# Editing an antibody against bacterial thioredoxin

An exposed tryptophan, just ahead of the active-site cysteines, is the landmark of this site on bacterial thioredoxin. A script edited an antibody Fv directed at the site, making each mutant from the best design so far. All structures and binding effects described here were computed, not measured.

Target sequence: MANLTVVNESNYTQEVIESSEPVLVKFWAPWCGPCKMLDPVVETIAEERGDSLKVVALNVDEAPELAAKNGVRGLPTIALFKDGEKVEALAGVQSKGKFDAMLARHA

Starting design: VH: QVQLQESGAGLVKPSETLSLTCGVAGGINKYDPLSWIRQPPGKGLEWIGEIYGTGHTNYNPSLKSRVTISVDTSKSQFSLKLSSVTAADTAVYYCARGPDSEYVERYFGYWGQGTLVTVSS VL: DIQMTQSPSILSASVGDRVTITCRASQSIGDSLAWYQQKPGKAPTLVIYDASNLQSGVPSRFSGTESGTEFTLTISSLQPDDFATYYCQQGTLFSATFGQGTKLEIK

Predicted starting complex, target first:
């Protein structure tokens, strides 16, 4: 269950590239079972970080070229963007601690 | 243990439809992809397409206009139909699946034994 | 589409030899590459996944490496059971592509 801002071709530049805060992008698809296992972790991170981190979701079925441009070859993939550039990504189901460490590395 | 077994007619006439079924021992998970792969005699492997238990499909672009893959989760089966066949469609047909994992990737840890389908008058 | 070019097409070698088989992707695929072994009349079997990870039950004389878009399967000391055809395979989120195959023959 994800209540994240939805990103697609029409708003990617505004929401991710032009964002003034860091952006955590969840690449997912409706057919991806493991993607759902991350929902509680990502929602907790979004809640904890508030306005200091934008957390968004990108459905690869609806934006396949954006997924490819960002090197997404498997799902789920969670990527951190800063100043319009992808600085790190974690693939597969990961613990909250791994995401917290990634965020700290790029704080 | 996961076992996959192909079944169907081994001889199909040109211009007709090739039809195969794969039984999936252990059942079909809603989100794990199931694939058809073929190999013409003496030649390499060609991925045909995949289906998920939800019914979502992806097809090899070179075959897409002729391919239909279907799933019946209640029977633990998925199927292949390839229309308008020619002698070039003579091949061993395999069903296959990826690992059951926390990360969706396309590599095939489990294969059926394969079934030869010959397209001939 | 991503093309996978495998070389050589046929490799002749003797028991005890170190052999290498190369697969090159037409564009970046990260480590999303698998190697399969196939013996006549049998289905392929997975040898290496994610470019370098040995599948369970595969002898340690098999290894995989990557450098950019070039991937190598190495057998460090060839055994009689290793004479077979080898395929590389990449997968996108939406498709899979196999290399043309390398037949490894006894010299």
């Amino acid at each position: 269950m994800a209540n994240l801002t939805v990103v697609n071709e029409s708003n990617y530049t505004q929401e991710v590239i032009e964002s003034s805060e860091p952006v955590l992008v969840k690449f997912w698809a409706p057919w991806c079972g493991p993607c759902k296992m991350l929902d509680p972790v990502v929602e907790t991170i979004a809640e904890e970080r508030g306005d200091s981190l934008k957390v968004v979701a990108l459905n690869v079925d609806e934006a396949p070229e954006l997924a490819a441009k960002n090197g997404v070859r498997g799902l789920p993939t969670i990527a951190l963007f800063k100043d319009g550039e992808k600085v790190e990504a974690l693939a597969g189901v990961q613990s909250k601690g791994k995401f917290d460490a990634m965020l700290a590395r790029h704080a | 243990q996961v076992q996959l077994q192909e079944s169907g007619a081994g001889l199909v006439k040109p211009s007709e439809t090739l039809s195969l079924t794969c039984g999936v021992a252990g059942g079909i998970n809603k989100y794990d992809p199931l694939s058809w792969i073929r190999q013409p005699p003496g030649k390499g492997l060609e991925w045909i397409g995949e289906i998920y238990g939800t019914g979502h499909t992806n097809y090899n672009p070179s075959l897409k206009s002729r391919v239909t893959i279907s799933v019946d989760t209640s029977k633990s089966q998925f199927s292949l139909k390839l229309s308008s066949v020619t002698a070039a469609d003579t091949a061993v047909y395999y069903c296959a699946r990826g690992p059951d994992s926390e990360y969706v990737e396309r590599y095939f840890g489990y294969w059926g034994q394969g079934t030869l389908v010959t397209v001939s008058s | 589409d991503i093309q996978m070019t495998q070389s050589p097409s046929i490799l002749s070698a003797s028991v005890g030899d170190r052999v290498t088989i190369t697969c090159r992707a037409s564009q970046s695929i990260g480590d999303s590459l698998a190697w399969y072994q196939q013996k006549p009349g049998k289905a392929p079997t997975l040898v290496i996944y994610d470019a370098s990870n040995l599948q369970s039950g595969v002898p340690s004389r098999f290894s995989g490496t990557e450098s950019g878009t070039e991937f190598t399967l190495t057998i460090s000391s060839l055994q009689p059971d290793d004479f077979a055809t080898y395929y590389c395979q990449q997968g996108t989120l939406f498709s899979a592509t196999f290399g043309q195959g390398t037949k490894l023959e006894i010299k």

Numbering runs sequentially along each chain rather than following an antibody scheme. Binder residues are marked heavy or light, and all others belong to the target.

In the starting model, heavy Y31, Y52 and H56 surrounded target W31. CDR-H3 paired with the target backbone at L75 and V93, while CDR-L3 covered the patch around V60 and V72.

## 1. Heavy S101I, heavy Y103V, light I29E

This variant's predicted affinity was similar to that of the start, which was retained. Heavy V103 still touched G74, L75 and G92 but gave up the tyrosine's hydrogen bond to the G74 backbone and its packing on P76 and A91. Heavy 101 remained without lasting contact, and light 29 only grazed the target before and after.

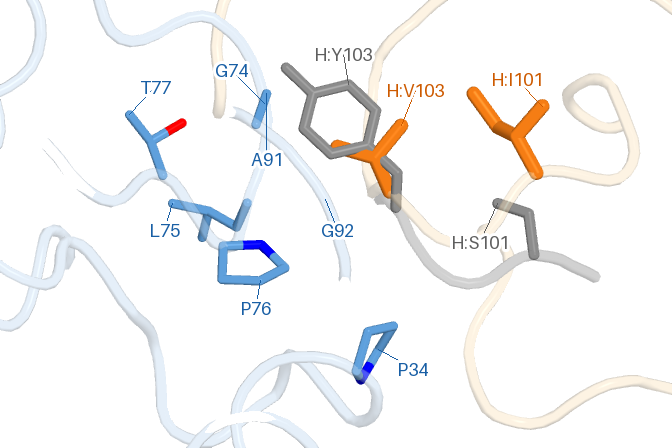
Heavy Y103V and S101I near target G74, L75 and G92, with old side chains gray, new ones orange and target residues blue. Here and below, any dashes link polar atoms that lie close in one sampled model; the text follows the consensus of the predictions, so the two can differ.

## 2. Heavy E102Y, heavy V104I

The prediction classed this mutant as affinity-enhancing, and both edits were carried forward. The two CDR-H3 positions kept their backbone hydrogen bonds. Heavy Y102 packed against M37 as well as V93, and heavy I104 against C32 as well as P34. Fuller coverage of this nonpolar surface probably helped, though neither edit was tested alone.

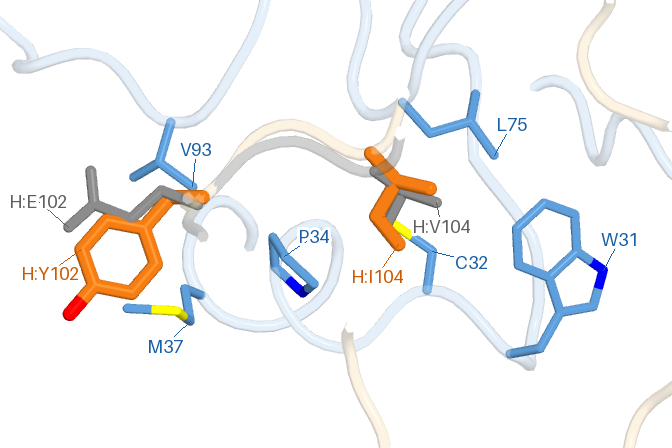
Heavy V104I and E102Y with target C32, P34, M37 and V93.

## 3. Heavy S101P, heavy I104P, light F94Y

These changes loosened the predicted hold and were dropped. The complex could not be modelled reliably, so its contacts were unknown. Proline lacks an amide hydrogen and may have broken the backbone bond between heavy 104 and L75.

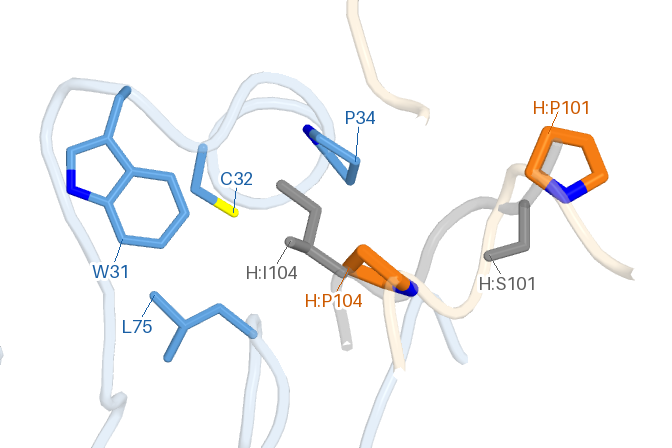
Heavy I104P and S101P with target W31, C32, P34 and L75.

## 4. Heavy S101P, light S32G, light F94Y

This variant had higher predicted affinity than the best design so far and replaced it. Where light F94 had rested on V60 and P64, tyrosine, with its added hydroxyl, hydrogen-bonded to D61 and to the backbone of V60 and D61. Light G32 largely withdrew from R73, which gained a salt bridge to light D31 and lost a bond to the light S28 backbone. Heavy 101 still only brushed P34. The new polar contacts plausibly contributed, but no single edit could be credited.

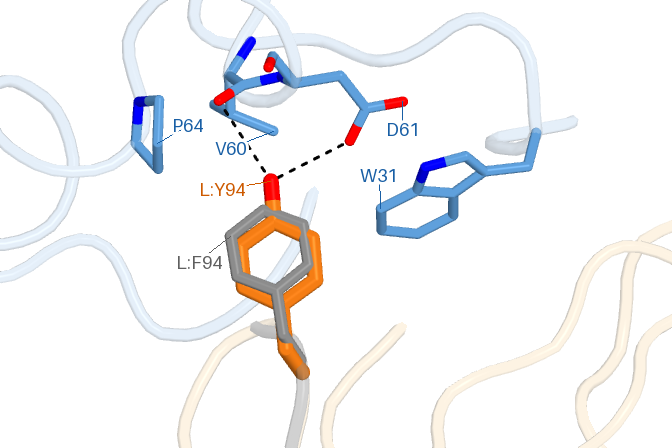
Light F94Y beside target V60, D61 and P64.

## 5. Heavy Y102W, light Y94F

This mutant was computed to be affinity-reducing and was set aside. Heavy W102 made the same contacts as tyrosine, whereas light F94 traded its hydrogen bonds for the earlier packing on V60 and P64. Heavy I104 also lost touch with W31. The missing hydroxyl was a likely cause, although the bulkier tryptophan could have contributed.

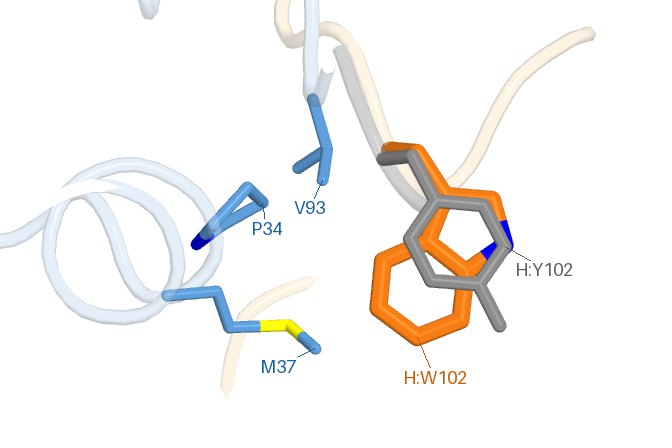
Heavy Y102W beside target P34, M37 and V93.

## 6. Heavy Y52M, heavy Y102P, heavy I104T

The modelled hold became looser, so these edits were not kept. Heavy M52 still lay against W31, but heavy P102 lost both the packing on M37 and V93 and the backbone bond. The more polar heavy T104 bonded to the L75 backbone yet left C32 and P34, and heavy Y103 lost much of its packing. CDR-H3 appeared to have become partly unseated.

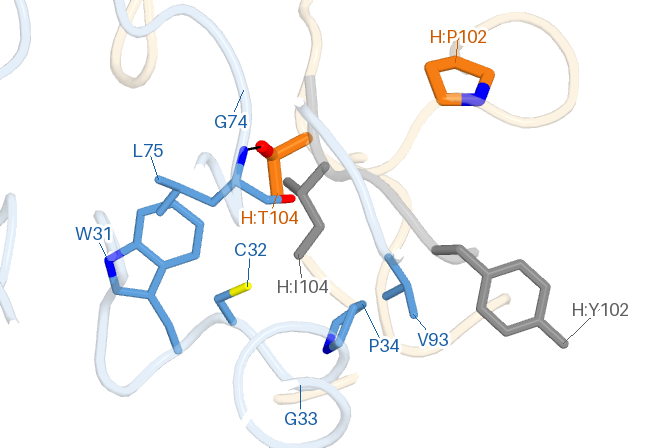
Heavy I104T and Y102P with target C32, P34, L75 and V93.

## 7. Heavy Y103N, light D31Y

Predicted affinity was lower for this variant, and it was discarded. The shorter heavy N103 kept A91 and G92 but no longer reached G74 or L75. Light Y31 exchanged the R73 salt bridge for packing on A68. Light E66 paired with R73 instead, while light L93 lost V72 and R73, so the substitute bridge apparently did not offset the losses.

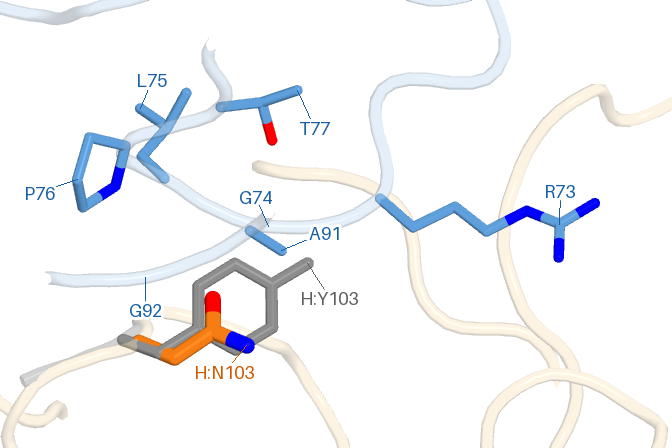
Heavy Y103N with target G74, L75, A91 and G92.

## 8. Heavy P99R, light G91H

This mutant was classed as affinity-enhancing in the computation and became the best design so far. In CDR-L3, glycine had scarcely reached R73, whereas light H91 packed against it and hydrogen-bonded to its backbone. That gain seemed to outweigh heavy I104 losing W31 and C32. Heavy 99 had no stable target contact in either form, though removing a proline could have affected the loop.

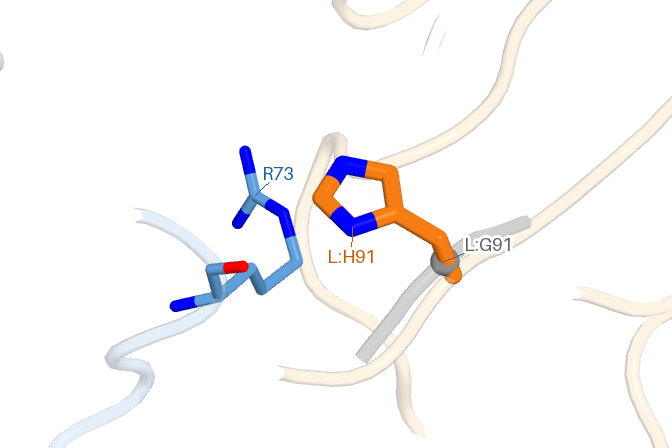
Light G91H beside target R73.

## 9. Heavy Y31N, heavy I104P, light H91A

These changes made the predicted hold far looser and were rejected. Heavy P104 touched G74 but lost P34 and the L75 backbone bond, and heavy Y102 came away from M37 and V93. Light A91 hardly reached R73, whose backbone bonded to heavy R106 instead. Heavy 31 shifted from G33 to P34. Damage to both CDR3 loops probably accounted for the large drop.

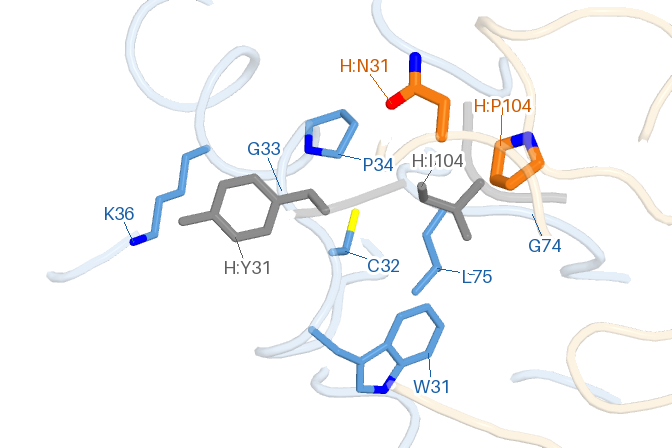
Heavy I104P and Y31N with target G33, P34, G74 and L75.

## 10. Heavy Y102E, light G32S

This double reversion had far lower predicted affinity and was not kept. Heavy E102 retained its V93 contacts but lost M37, suggesting that a charged side chain suited this nonpolar spot poorly. Light S32 regained packing on R73, and heavy I104 regained W31 and C32, so the contacts did not fully explain the size of the loss.

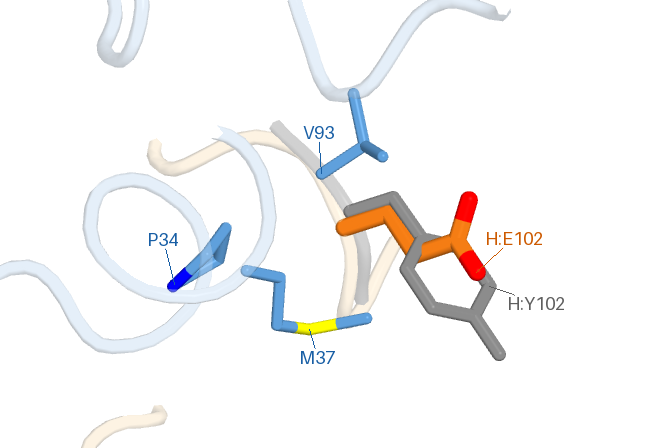
Heavy Y102E beside target P34, M37 and V93.

## 11. Light H91D, light L93E

The mutant was predicted to be strongly affinity-reducing and was dropped. No trustworthy binding geometry emerged. Light H91 had held R73, and light L93 had nestled among V60, V72, R73, G74 and L75. Burying a carboxylate in that largely nonpolar patch would probably be costly, even near an arginine.

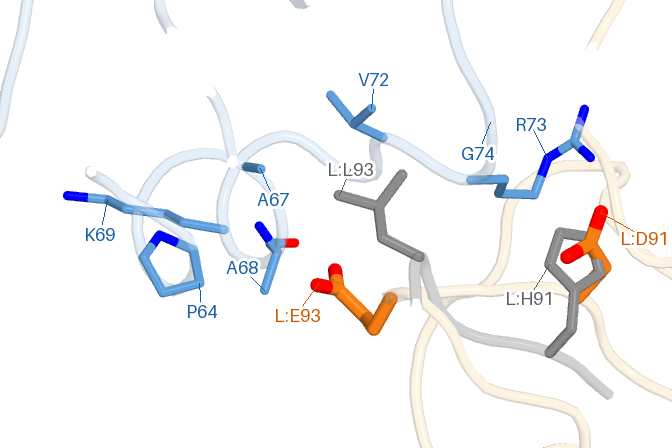
Light L93E and H91D with target V72, R73 and G74.

## 12. Heavy Y52W, heavy P101A, light L93M

The computed hold was looser, and the best design so far stood. Heavy W52 still met W31, heavy A101 still skimmed P34, and heavy I104 regained C32. Light M93 kept most of leucine's partners but swapped V60 for W31. These small differences offered no clear explanation.

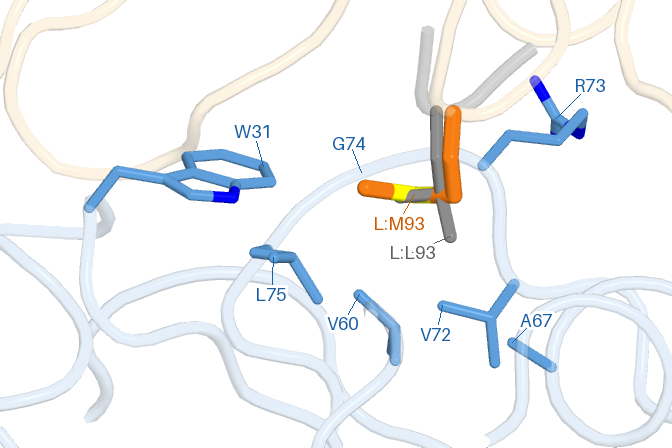
Light L93M among target W31, V60, V72 and L75.

## 13. Heavy I104P

This single edit gave far lower predicted affinity and was rejected. Proline lay against G74 and L75 but lost P34 and could not donate a backbone hydrogen bond to L75. Heavy Y102 also lost its packing on M37 and V93, and heavy Y103 lost G74. Heavy I104 therefore seemed to position its neighbours as well as make its own contacts.

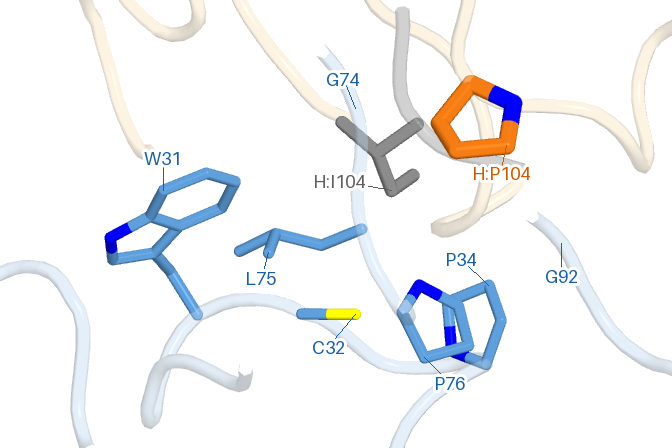
Heavy I104P with target P34, G74 and L75.

## 14. Light D50Q

The prediction classed this mutant as affinity-neutral, and light D50 stayed. This CDR-L2 aspartate had formed a salt bridge with R73, while glutamine made no lasting contact. The bridge apparently added little, perhaps because light D31 also offered R73 a countercharge.

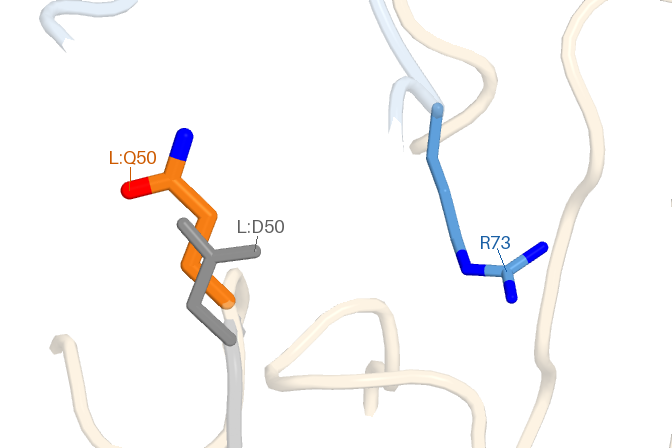
Light D50Q near target R73.

## 15. Heavy I104P, light Y94F

Together these edits left the modelled hold far looser, and neither was kept. Heavy P104 again lost P34 and the L75 bond, heavy Y102 lost M37 and its V93 bond, and heavy Y31 left G33. Light F94 rested on P64 without the tyrosine's hydrogen bonds. Since the proline alone had caused a large drop, the light-chain edit's share was unclear.

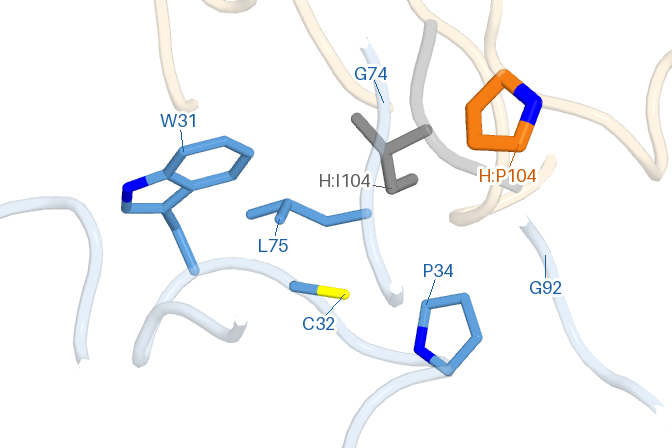
Heavy I104P near target C32, P34, G74 and L75.

## 16. Heavy Y31N, heavy I104P

Predicted affinity fell far below that of the best design so far, which was retained. Heavy N31 touched P34 instead of G33, but this did not make up for the proline. The L75 backbone bond was again missing, as was the packing of heavy Y102 on M37 and V93.

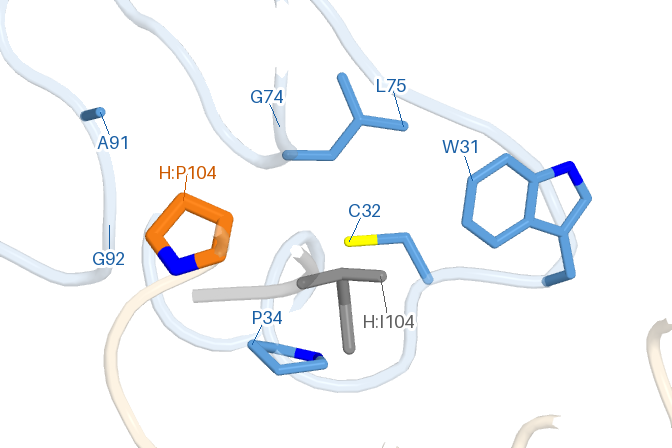
Heavy I104P with target W31, P34, G74 and L75.

## 17. Heavy I28S

This mutant was computed to be affinity-enhancing and was carried forward. Neither isoleucine nor serine at this CDR-H1 position contacted the target consistently. Elsewhere, heavy I104 regained W31 and C32, while heavy Y31 left G33. The benefit was presumably indirect, perhaps through loop shape, but the contacts did not establish a mechanism.

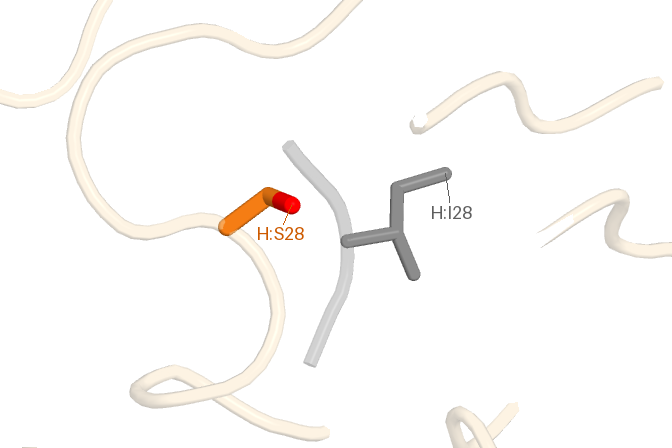
Heavy I28S, with no target residue close enough to be drawn.

## 18. Heavy Y102L, light L93D

These changes greatly loosened the predicted hold and were discarded. Heavy L102 preserved the tyrosine's contacts, but light D93 disengaged from the patch that leucine had filled. Light H91 lost R73 and light Y94 lost its bond to D61, although heavy T54 gained packing on W31 and light D31 on R73. The pattern pointed to the charged aspartate, without isolating it.

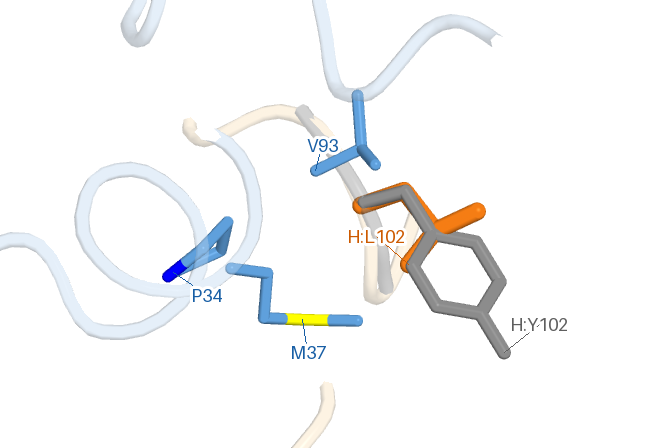
Heavy Y102L beside target P34, M37 and V93.

## The final design

The best design overall was mutant 17, predicted to bind far better than the start. It carried heavy I28S, P99R, S101P, E102Y and V104I, with light S32G, G91H and F94Y.

Final sequence: VH: QVQLQESGAGLVKPSETLSLTCGVAGGSNKYDPLSWIRQPPGKGLEWIGEIYGTGHTNYNPSLKSRVTISVDTSKSQFSLKLSSVTAADTAVYYCARGRDPYYIERYFGYWGQGTLVTVSS VL: DIQMTQSPSILSASVGDRVTITCRASQSIGDGLAWYQQKPGKAPTLVIYDASNLQSGVPSRFSGTESGTEFTLTISSLQPDDFATYYCQQHTLYSATFGQGTKLEIK

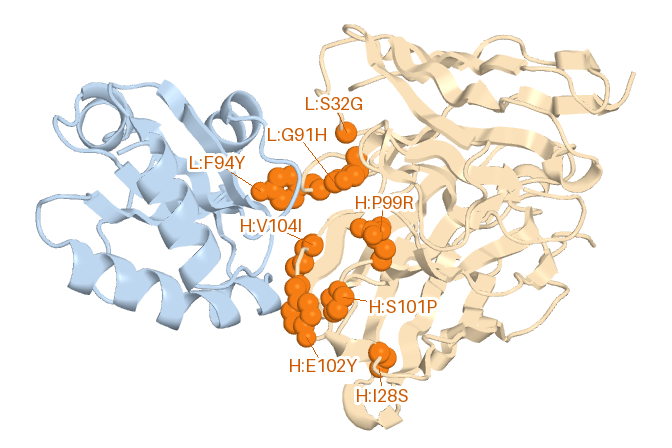
The final complex, with the target pale blue, the binder pale orange and side chains that differ from the start as orange spheres.

## What this target wants

The predictions favored a CDR-H3 that paired with the target backbone and covered the nonpolar surface beside it. That meant isoleucine at heavy 104, bonded to L75 and packed on W31, C32 and P34, and tyrosine at heavy 102, bonded to V93 and reaching M37. Heavy Y103 covered G74 and L75, though a mutant with valine there fared similarly. The rings of heavy Y52 and H56 flanked W31, and away from the interface serine was preferred to isoleucine at heavy 28.

On the light chain, the favored designs had leucine at 93 in the V60 and V72 patch, tyrosine at 94 bonding to D61, and histidine at 91 against R73. Light D31 and D50 both paired with R73, although the latter appeared dispensable.

The clearest thing to avoid was proline at heavy 104. With less certainty, because the edits came in groups, the predictions also disfavored acidic residues at light 93, glutamate or proline at heavy 102, and loss of the hydroxyl at light 94.